# Side-chain edits in a minibinder against an Exiguobacterium PAS domain-containing protein

The target is a PAS domain-containing protein from Exiguobacterium sp.

Target sequence: MLISFRLFRQQQPDTIALCKDIFYVFEVQPEYRFRYISPSLDDHMGKGVAAASYMDPDECFARIHPEDIEVLMSKISGDCDYDQPFRQRWRTNDGTYVWFEEYTTPICENGQIVAIQGVIRNIDEQLKSQQALLDQYRSMP

Starting binder sequence: MTKQEIFILLAELVLLGNLDNYAERVNKAAEIIGEFDEEEIDEVREESSEVAIELIEEEEGELSEEAKERIRESVKSFVDFVLVTAELR

Predicted complex (target, then binder):
């Protein structure tokens, strides 16, 4: 079932913002290594973050909020529901945390996860807007 | 599928806003372009980018050159992501 751009455009008024999603492929075996990271990662995180992550995945992992480390581990181990989105906070170059939402798919060989791949969306603005509406509701007489 | 239909499909797959069916989108794209040679992939990158620009301009009016280049980068990134995925599957 295909959704044409015109039908989708009517349901989603800000279509150009969609061009900022991040795609990645992360190899888990034989070693941790990014096979692909969208250049768009730097739009969200700051300059040079994708390059550093290619050089050493620990540069990327160090940015995950400590409370959200278990989310990363579950994606790699398979102890999770890949049909549900994952939400994690990541620290940008300016030191602030940004909420990302991700759908992840494992890639398996011989019943073992050898890589994960995913699409990531920055939902920080969406979450801030929702909180602002909730605060207004709670302050109503 | 004709080449033009492939370019339109890839452009539309990049521009869809929901993430919850992305695996189906990636699998469909990989089935179509996963066995293309380098020349065919270069054509897909360039032509799908121009189709994506045309689709947006048809609805939103003329885009700046900076916005067009942003769309081209996104389409090319999606194609590269699909190809890496196809190599691993």
């Amino acid at each position: 079932m295909l959704i044409s751009f015109r039908l989708f455009r009517q349901q989603q008024p800000d279509t150009i913002a969609l061009c900022k999603d991040i795609f990645y492929v992360f190899e888990v075996q034989p070693e941790y290594r990014f096979r692909y990271i969208s250049p768009s990662l730097d739009d969200h995180m700051g300059k040079g973050v994708a390059a550093a992550s290619y050089m050493d995945p620990d540069e990327c992992f160090a940015r995950i909020h400590p409370e959200d480390i278990e989310v990363l581990m579950s994606k790699i181990s398979g102890d999770c529901d890949y049909d549900q989105p994952f939400r994690q906070r990541w620290r940008t170059n300016d030191g602030t945390y940004v909420w990302f939402e991700e759908y992840t798919t494992p890639i398996c060989e011989n019943g073992q996860i050898v890589a994960i791949q995913g699409v990531i969306r920055n939902i920080d603005e969406q979450l801030k807007s929702q909180q602002a509406l909730l605060d207004q509701y709670r302050s109503m007489p | 599928m004709t080449k033009q239909e492939i370019f339109i499909l890839l452009a539309e797959l990049v521009l869809l806003g929901n993430l919850d069916n992305y695996a189906e989108r990636v699998n469909k794209a990989a089935e179509i372009i996963g066995e293309f040679d380098e020349e065919e992939i270069d054509e897909v990158r360039e032509e799908s980018s121009e189709v994506a620009i045309e689709l947006i301009e048809e609805e939103e009016g003329e885009l700046s050159e900076e916005a067009k280049e942003r769309i081209r980068e996104s389409v090319k990134s999606f194609v590269d992501f699909v190809l890496v995925t196809a190599e691993l599957r």

All structures and binding outcomes described here are computed predictions, not measurements.

(1) For binding to the target, F81D is predicted to be very harmful. In the binder's fourth helix, F81 lies against target strand residues F23, Y24, V25, Y36 and Q117. With aspartate, the model cannot place the binder reliably, probably because a small, charged group cannot cover this largely nonpolar patch. The starting design remains the parent sequence.

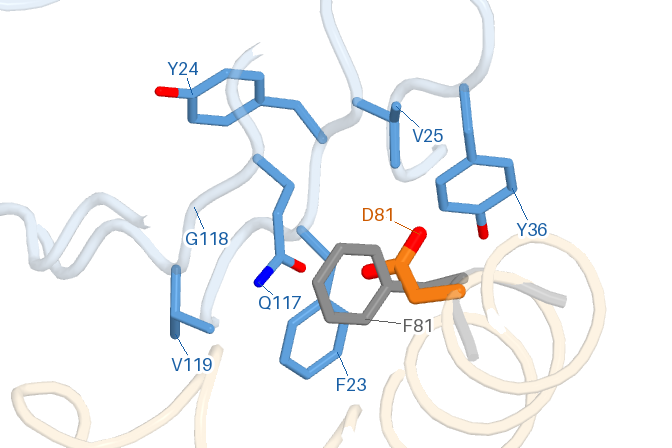
F81D laid onto the earlier design's pose near target F23, V25 and Y36, with the old side chain gray, the new one orange and target residues blue. Here and below, any dashes link polar atoms that lie close in one sampled model; the text follows the consensus of the predictions, so the two can differ.

(2) The binder is changed by D20F, with no net effect on predicted binding. Loop residue D20 rests against target Y103, whereas phenylalanine only grazes Y103 and D83, so the added ring appears to find little to cover. Binder S74 also loses its hydrogen bond to the backbone of target C19. The edit is not kept.

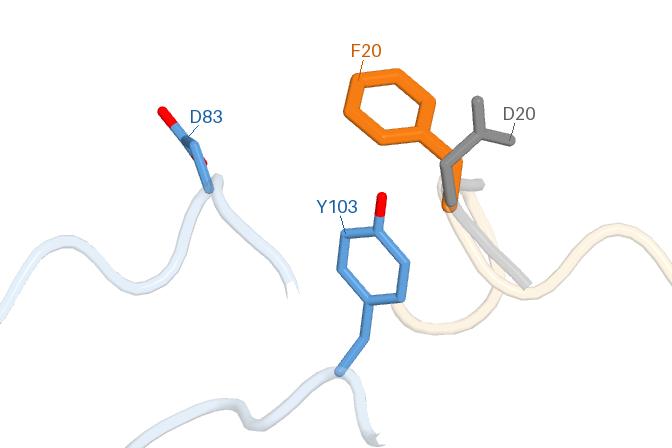
D20F with target D83 and Y103.

(3) The L19F mutant shows essentially unchanged predicted binding. At this binder loop position, leucine and phenylalanine both contact Y103, V119 and R121 on the target's strands, suggesting that either hydrophobic side chain covers the patch adequately. The parent sequence is retained.

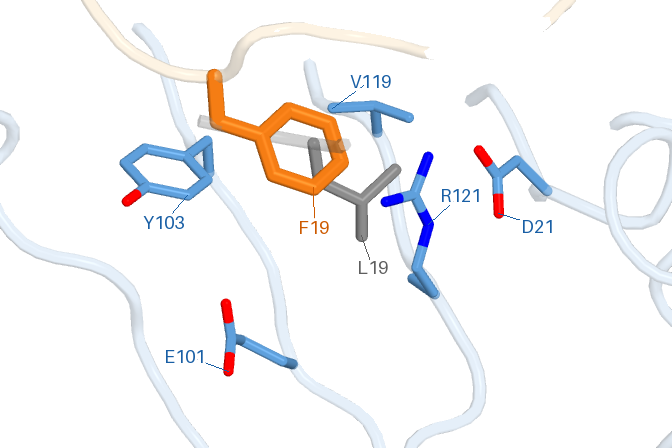
L19F with target Y103, V119 and R121.

(4) Carrying L19Y/E58D/V84M, the binder is predicted to be weaker than the parent sequence. Binder Y19 keeps the leucine's contacts and adds a hydrogen bond to target D21. In the third helix, shortening E58 removes its salt bridge to target R6. In the fourth, M84 retains target V25 and Y36 and also reaches R35. The decline cannot be assigned to any one edit, and all are dropped.

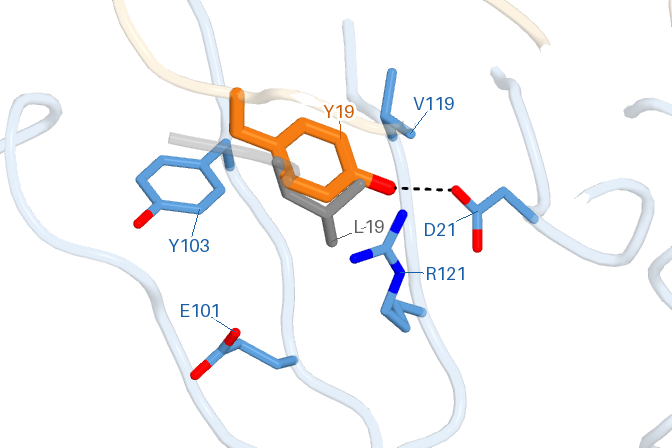
L19Y with target D21, Y103, V119 and R121.

(5) If L15Y/E58Q/E60K is tested, it is expected to come out behind the parent sequence. Binder position 15, in the first helix, moves from target F5 to L18. The third-helix edits remove salt bridges to target R6 and R9 and a hydrogen bond to target T15. Replacing acids with neutral and positive groups near arginines is a plausible cost, although the edits are not separated. None is kept.

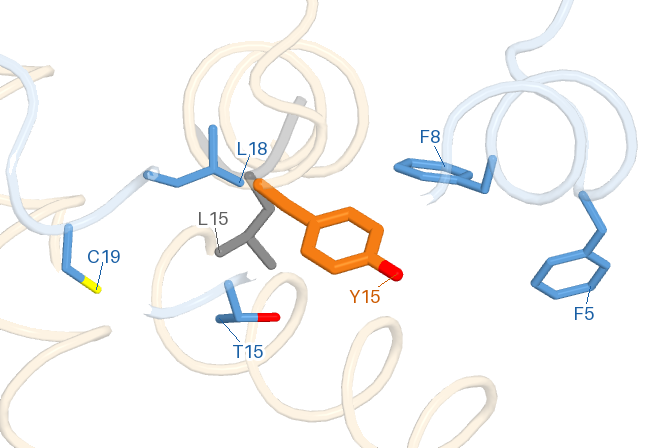
L15Y with target F5 and L18.

(6) Consider F81Y, which in the model leaves binding about where it is. The ring still lies against target F23, Y24, V25 and Y36, and tyrosine adds hydrogen bonds to target Q117 and the Y24 backbone. Binder T85, however, loses its own bond to Q117. Together with F81D, this suggests that the ring matters more than the hydroxyl. The parent sequence keeps F81.

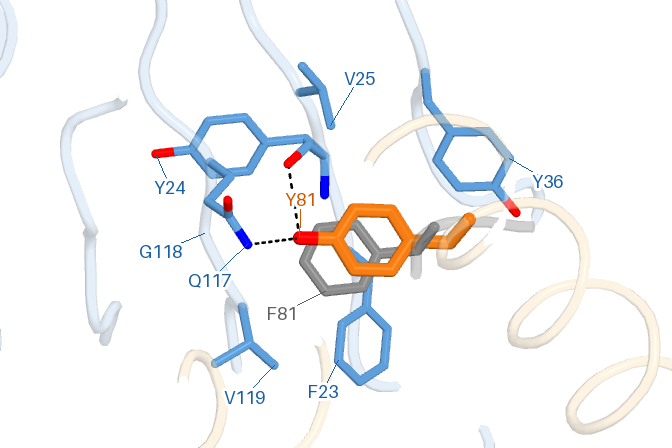
F81Y with target F23, Y24, V25, Y36 and Q117.

(7) For predicted binding, V84L is strongly detrimental. Leucine keeps the valine's contacts with target V25 and Y36 and adds R35, while binder T85 loses its hydrogen bond to target Q117 and binder D20 leaves target Y103. These shifts do not readily explain so large a decline, though a longer side chain may fit poorly between helix and strands. The edit is discarded.

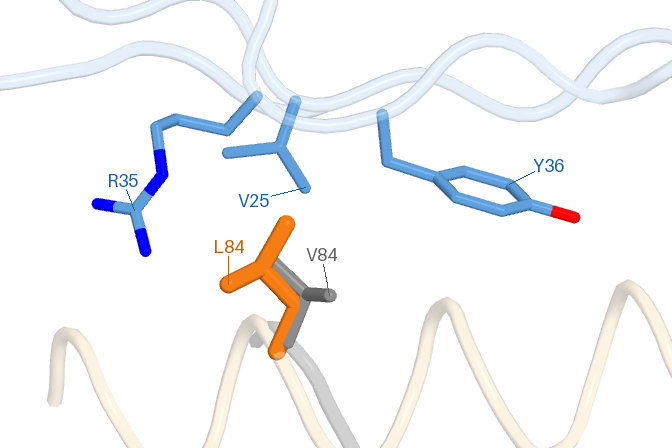
V84L with target V25, R35 and Y36.

(8) The binder is changed by L15A/L19A/Y22I, and a large impairment of binding is predicted. Binder A15 no longer reaches target F5, and A19 keeps target Y103 but loses V119 and R121. In the second helix, I22 retains only target V119, giving up Y103 and G118. The combined loss of nonpolar coverage is a likely cause, with each edit's share unknown. The parent sequence stands.

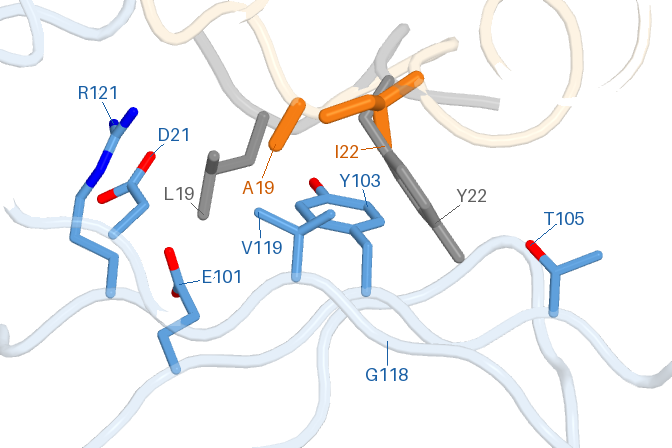
Y22I and L19A with target Y103, G118, V119 and R121.

(9) The R70L mutant shows improved predicted binding. In the binder's fourth helix, R70 forms a salt bridge with target D43, whereas leucine settles against I16 and K20 of a target helix. Binder S77 gains a hydrogen bond to target S38, and S74 loses its bond to target C19. Nonpolar contact here is apparently worth more than the ion pair. This mutant becomes the parent sequence.

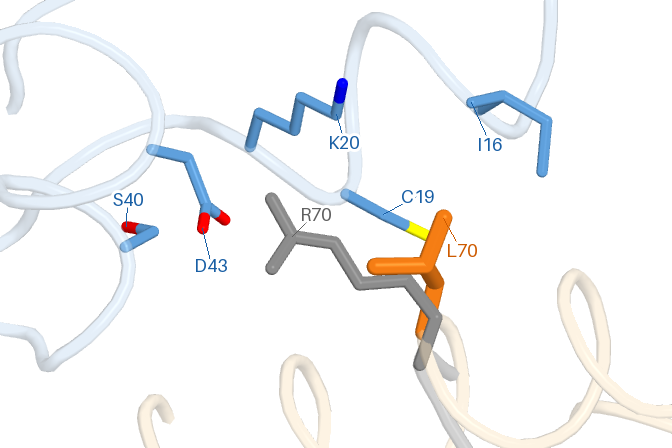
R70L with target I16, K20 and D43.

(10) Carrying V84D, the binder is expected to be much weaker than the parent sequence. Aspartate forms a salt bridge with target R35 and still touches Y36, but loses target V25. Binder S77 also gives up its bond to target S38. The new ion pair seems not to repay placing a charge on a nonpolar patch. Since leucine also fares badly, the site may need both valine's size and its hydrophobicity. V84 is retained.

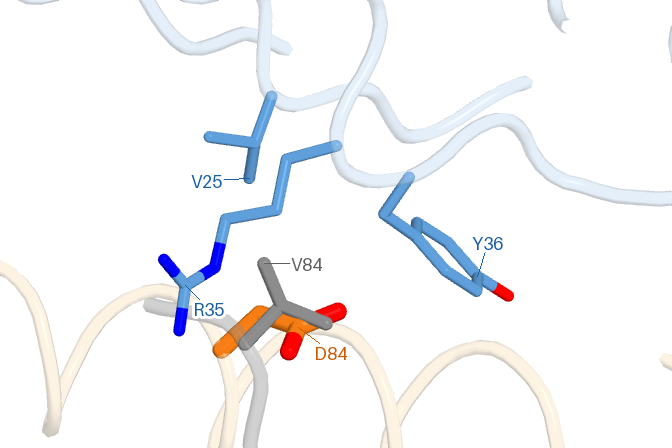
V84D with target V25, R35 and Y36.

(11) If L88Q is tested, it should come out level with the parent sequence. Near the binder's C-terminus, L88 contacts target I107, while glutamine only brushes I107 and nearby strand residues. This contact may contribute little, or its loss may be offset by gains elsewhere, including a salt bridge from binder E59 to target R9. The edit is not adopted.

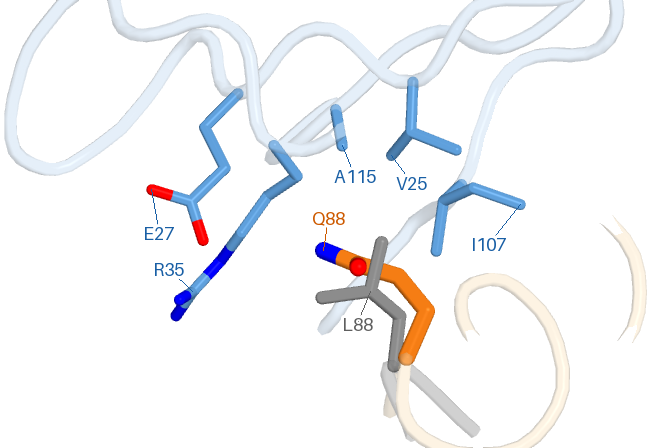
L88Q with target V25, E27, R35, I107 and A115.

(12) Consider E12D, which is computed to worsen binding. In the binder's first helix, E12 lies against L2 and F5 near the target's N-terminus, but aspartate makes no consistent contact. Because the charge is unchanged, the loss probably reflects shorter reach, or aspartate's poorer suitability for a helix. The parent sequence keeps E12.

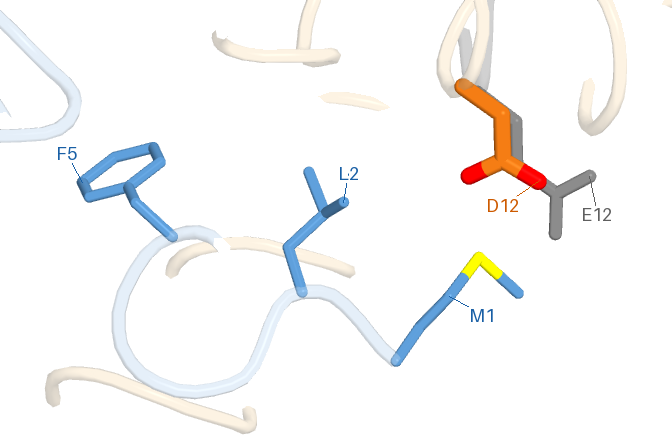
E12D with target L2 and F5.

(13) For binding to the target, S74Q is predicted to be beneficial. In the parent sequence, this fourth-helix serine touches only target C19. Glutamine keeps that contact, extends to target F23 and hydrogen-bonds to the backbone of target L18 and D21. Binder S77 trades its bond to target S38 for contact with F23. The longer, neutral amide seems well matched to the backbone where the target's helix ends. This mutant becomes the parent sequence.

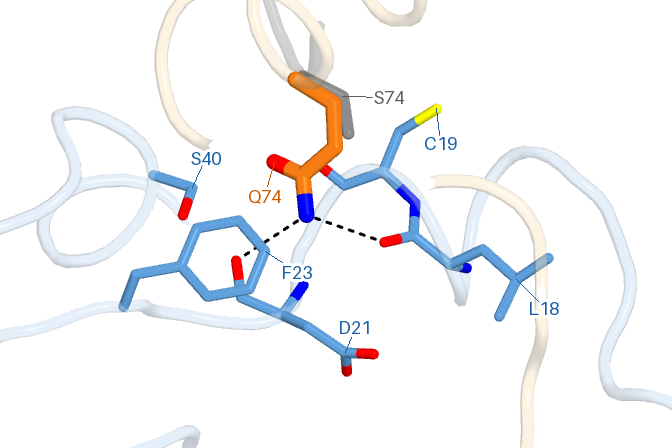
S74Q with target L18, C19, D21 and F23.

(14) The binder is changed by D20G/Y22F/F78L, and what follows in the model is enhanced binding. Binder G20 only skims target Y103. Binder F22 gives up the tyrosine's hydrogen bonds to target T105 and Q117 and its contacts with Y103 and G118, lying instead against target F23 and V119. Fourth-helix L78 preserves contact with F23, and binder L16 gains a backbone hydrogen bond to target R121. Glycine may let the loop settle, or the nonpolar groups may fit better around F23, but no edit can be credited alone. All three enter the parent sequence.

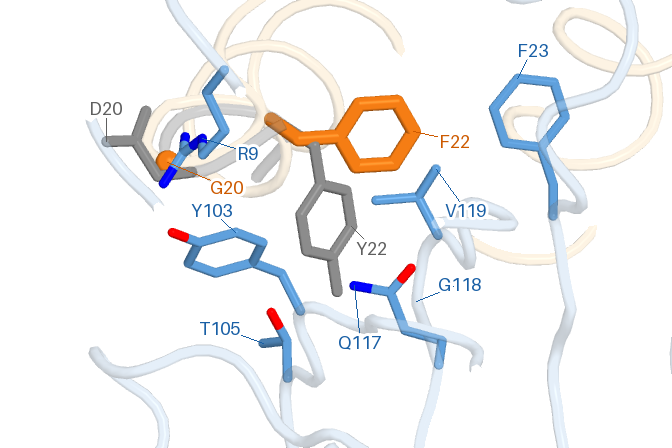
Y22F and D20G with target F23, Y103, T105, Q117 and V119.

(15) The A23G/K28E/E59Y mutant shows little change in predicted binding. In the binder's second helix, G23 loosens the alanine's contact with target T105, and position 28 has no stable target partner before or after. Third-helix Y59 gains target L2, F5 and R6, and binder L15 and L16 also engage that segment. Meanwhile, binder L16, G17 and L19 lose their hold on target R121. Gains and losses may cancel, and the edits are not kept.

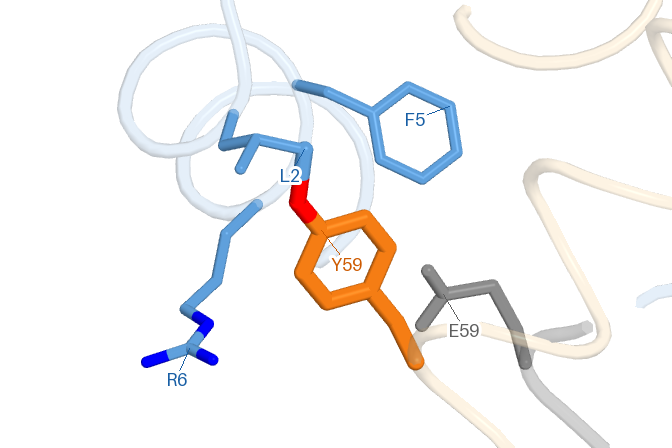
E59Y with target L2, F5 and R6.

(16) Carrying Q74R, the binder is predicted to be far weaker than the parent sequence. Arginine preserves the glutamine's contacts with target C19 and F23 and its hydrogen bond to the target D21 backbone. However, binder I71 loses target T15 and binder S77 loses target F23. The longer, charged side chain may unsettle its neighbours, although the contacts only partly account for the size of the effect. Q74 is retained.

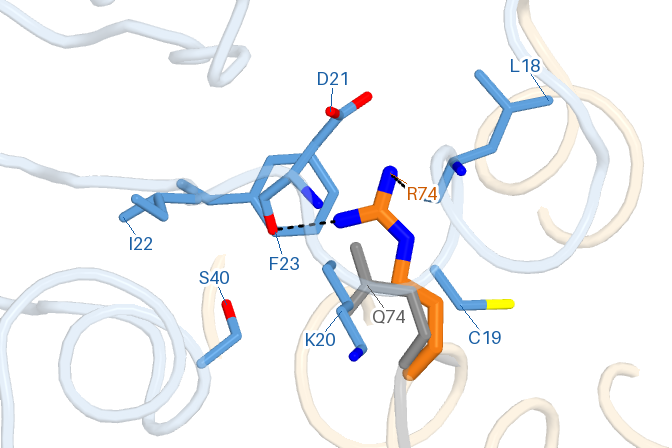
Q74R with target C19, D21 and F23.

The best design overall is mutant 14, which carries D20G/Y22F/R70L/S74Q/F78L. It is predicted to bind far better than the starting design, with a confidently modelled interface.

Final binder sequence: MTKQEIFILLAELVLLGNLGNFAERVNKAAEIIGEFDEEEIDEVREESSEVAIELIEEEEGELSEEAKELIREQVKSLVDFVLVTAELR

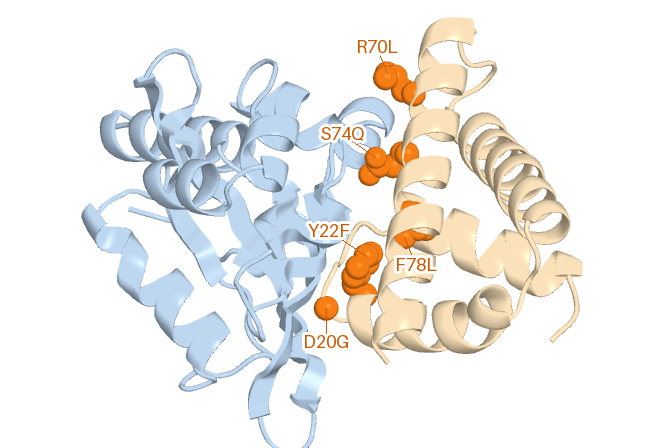
The final complex, with the target pale blue, the binder pale orange and side chains that differ from the start shown as orange spheres.

Against this target, the predictions favor a binder whose fourth helix covers both the strand surface at target F23, V25 and Y36 and the helix bearing target I16 and C19. That calls for an aromatic ring at binder position 81, compact valine at 84, hydrophobic leucine at 70 and neutral glutamine at 74 to reach the target backbone. A further patch, target Y103, V119 and R121, suits leucine or phenylalanine at binder position 19, supported by backbone hydrogen bonds from the same loop. Binder G20, F22 and L78 are favored as a set, while position 88 tolerates glutamine.

The predictions argue against aspartate at binder position 81 or 84, leucine at 84, arginine at 74, shortening E12, and trimming positions 15, 19 and 22 together. Combinations that remove the E58 salt bridge also fare worse. An added hydrogen bond or salt bridge does not reliably improve modelled binding, and appears most useful when the side chain also fits the surrounding surface.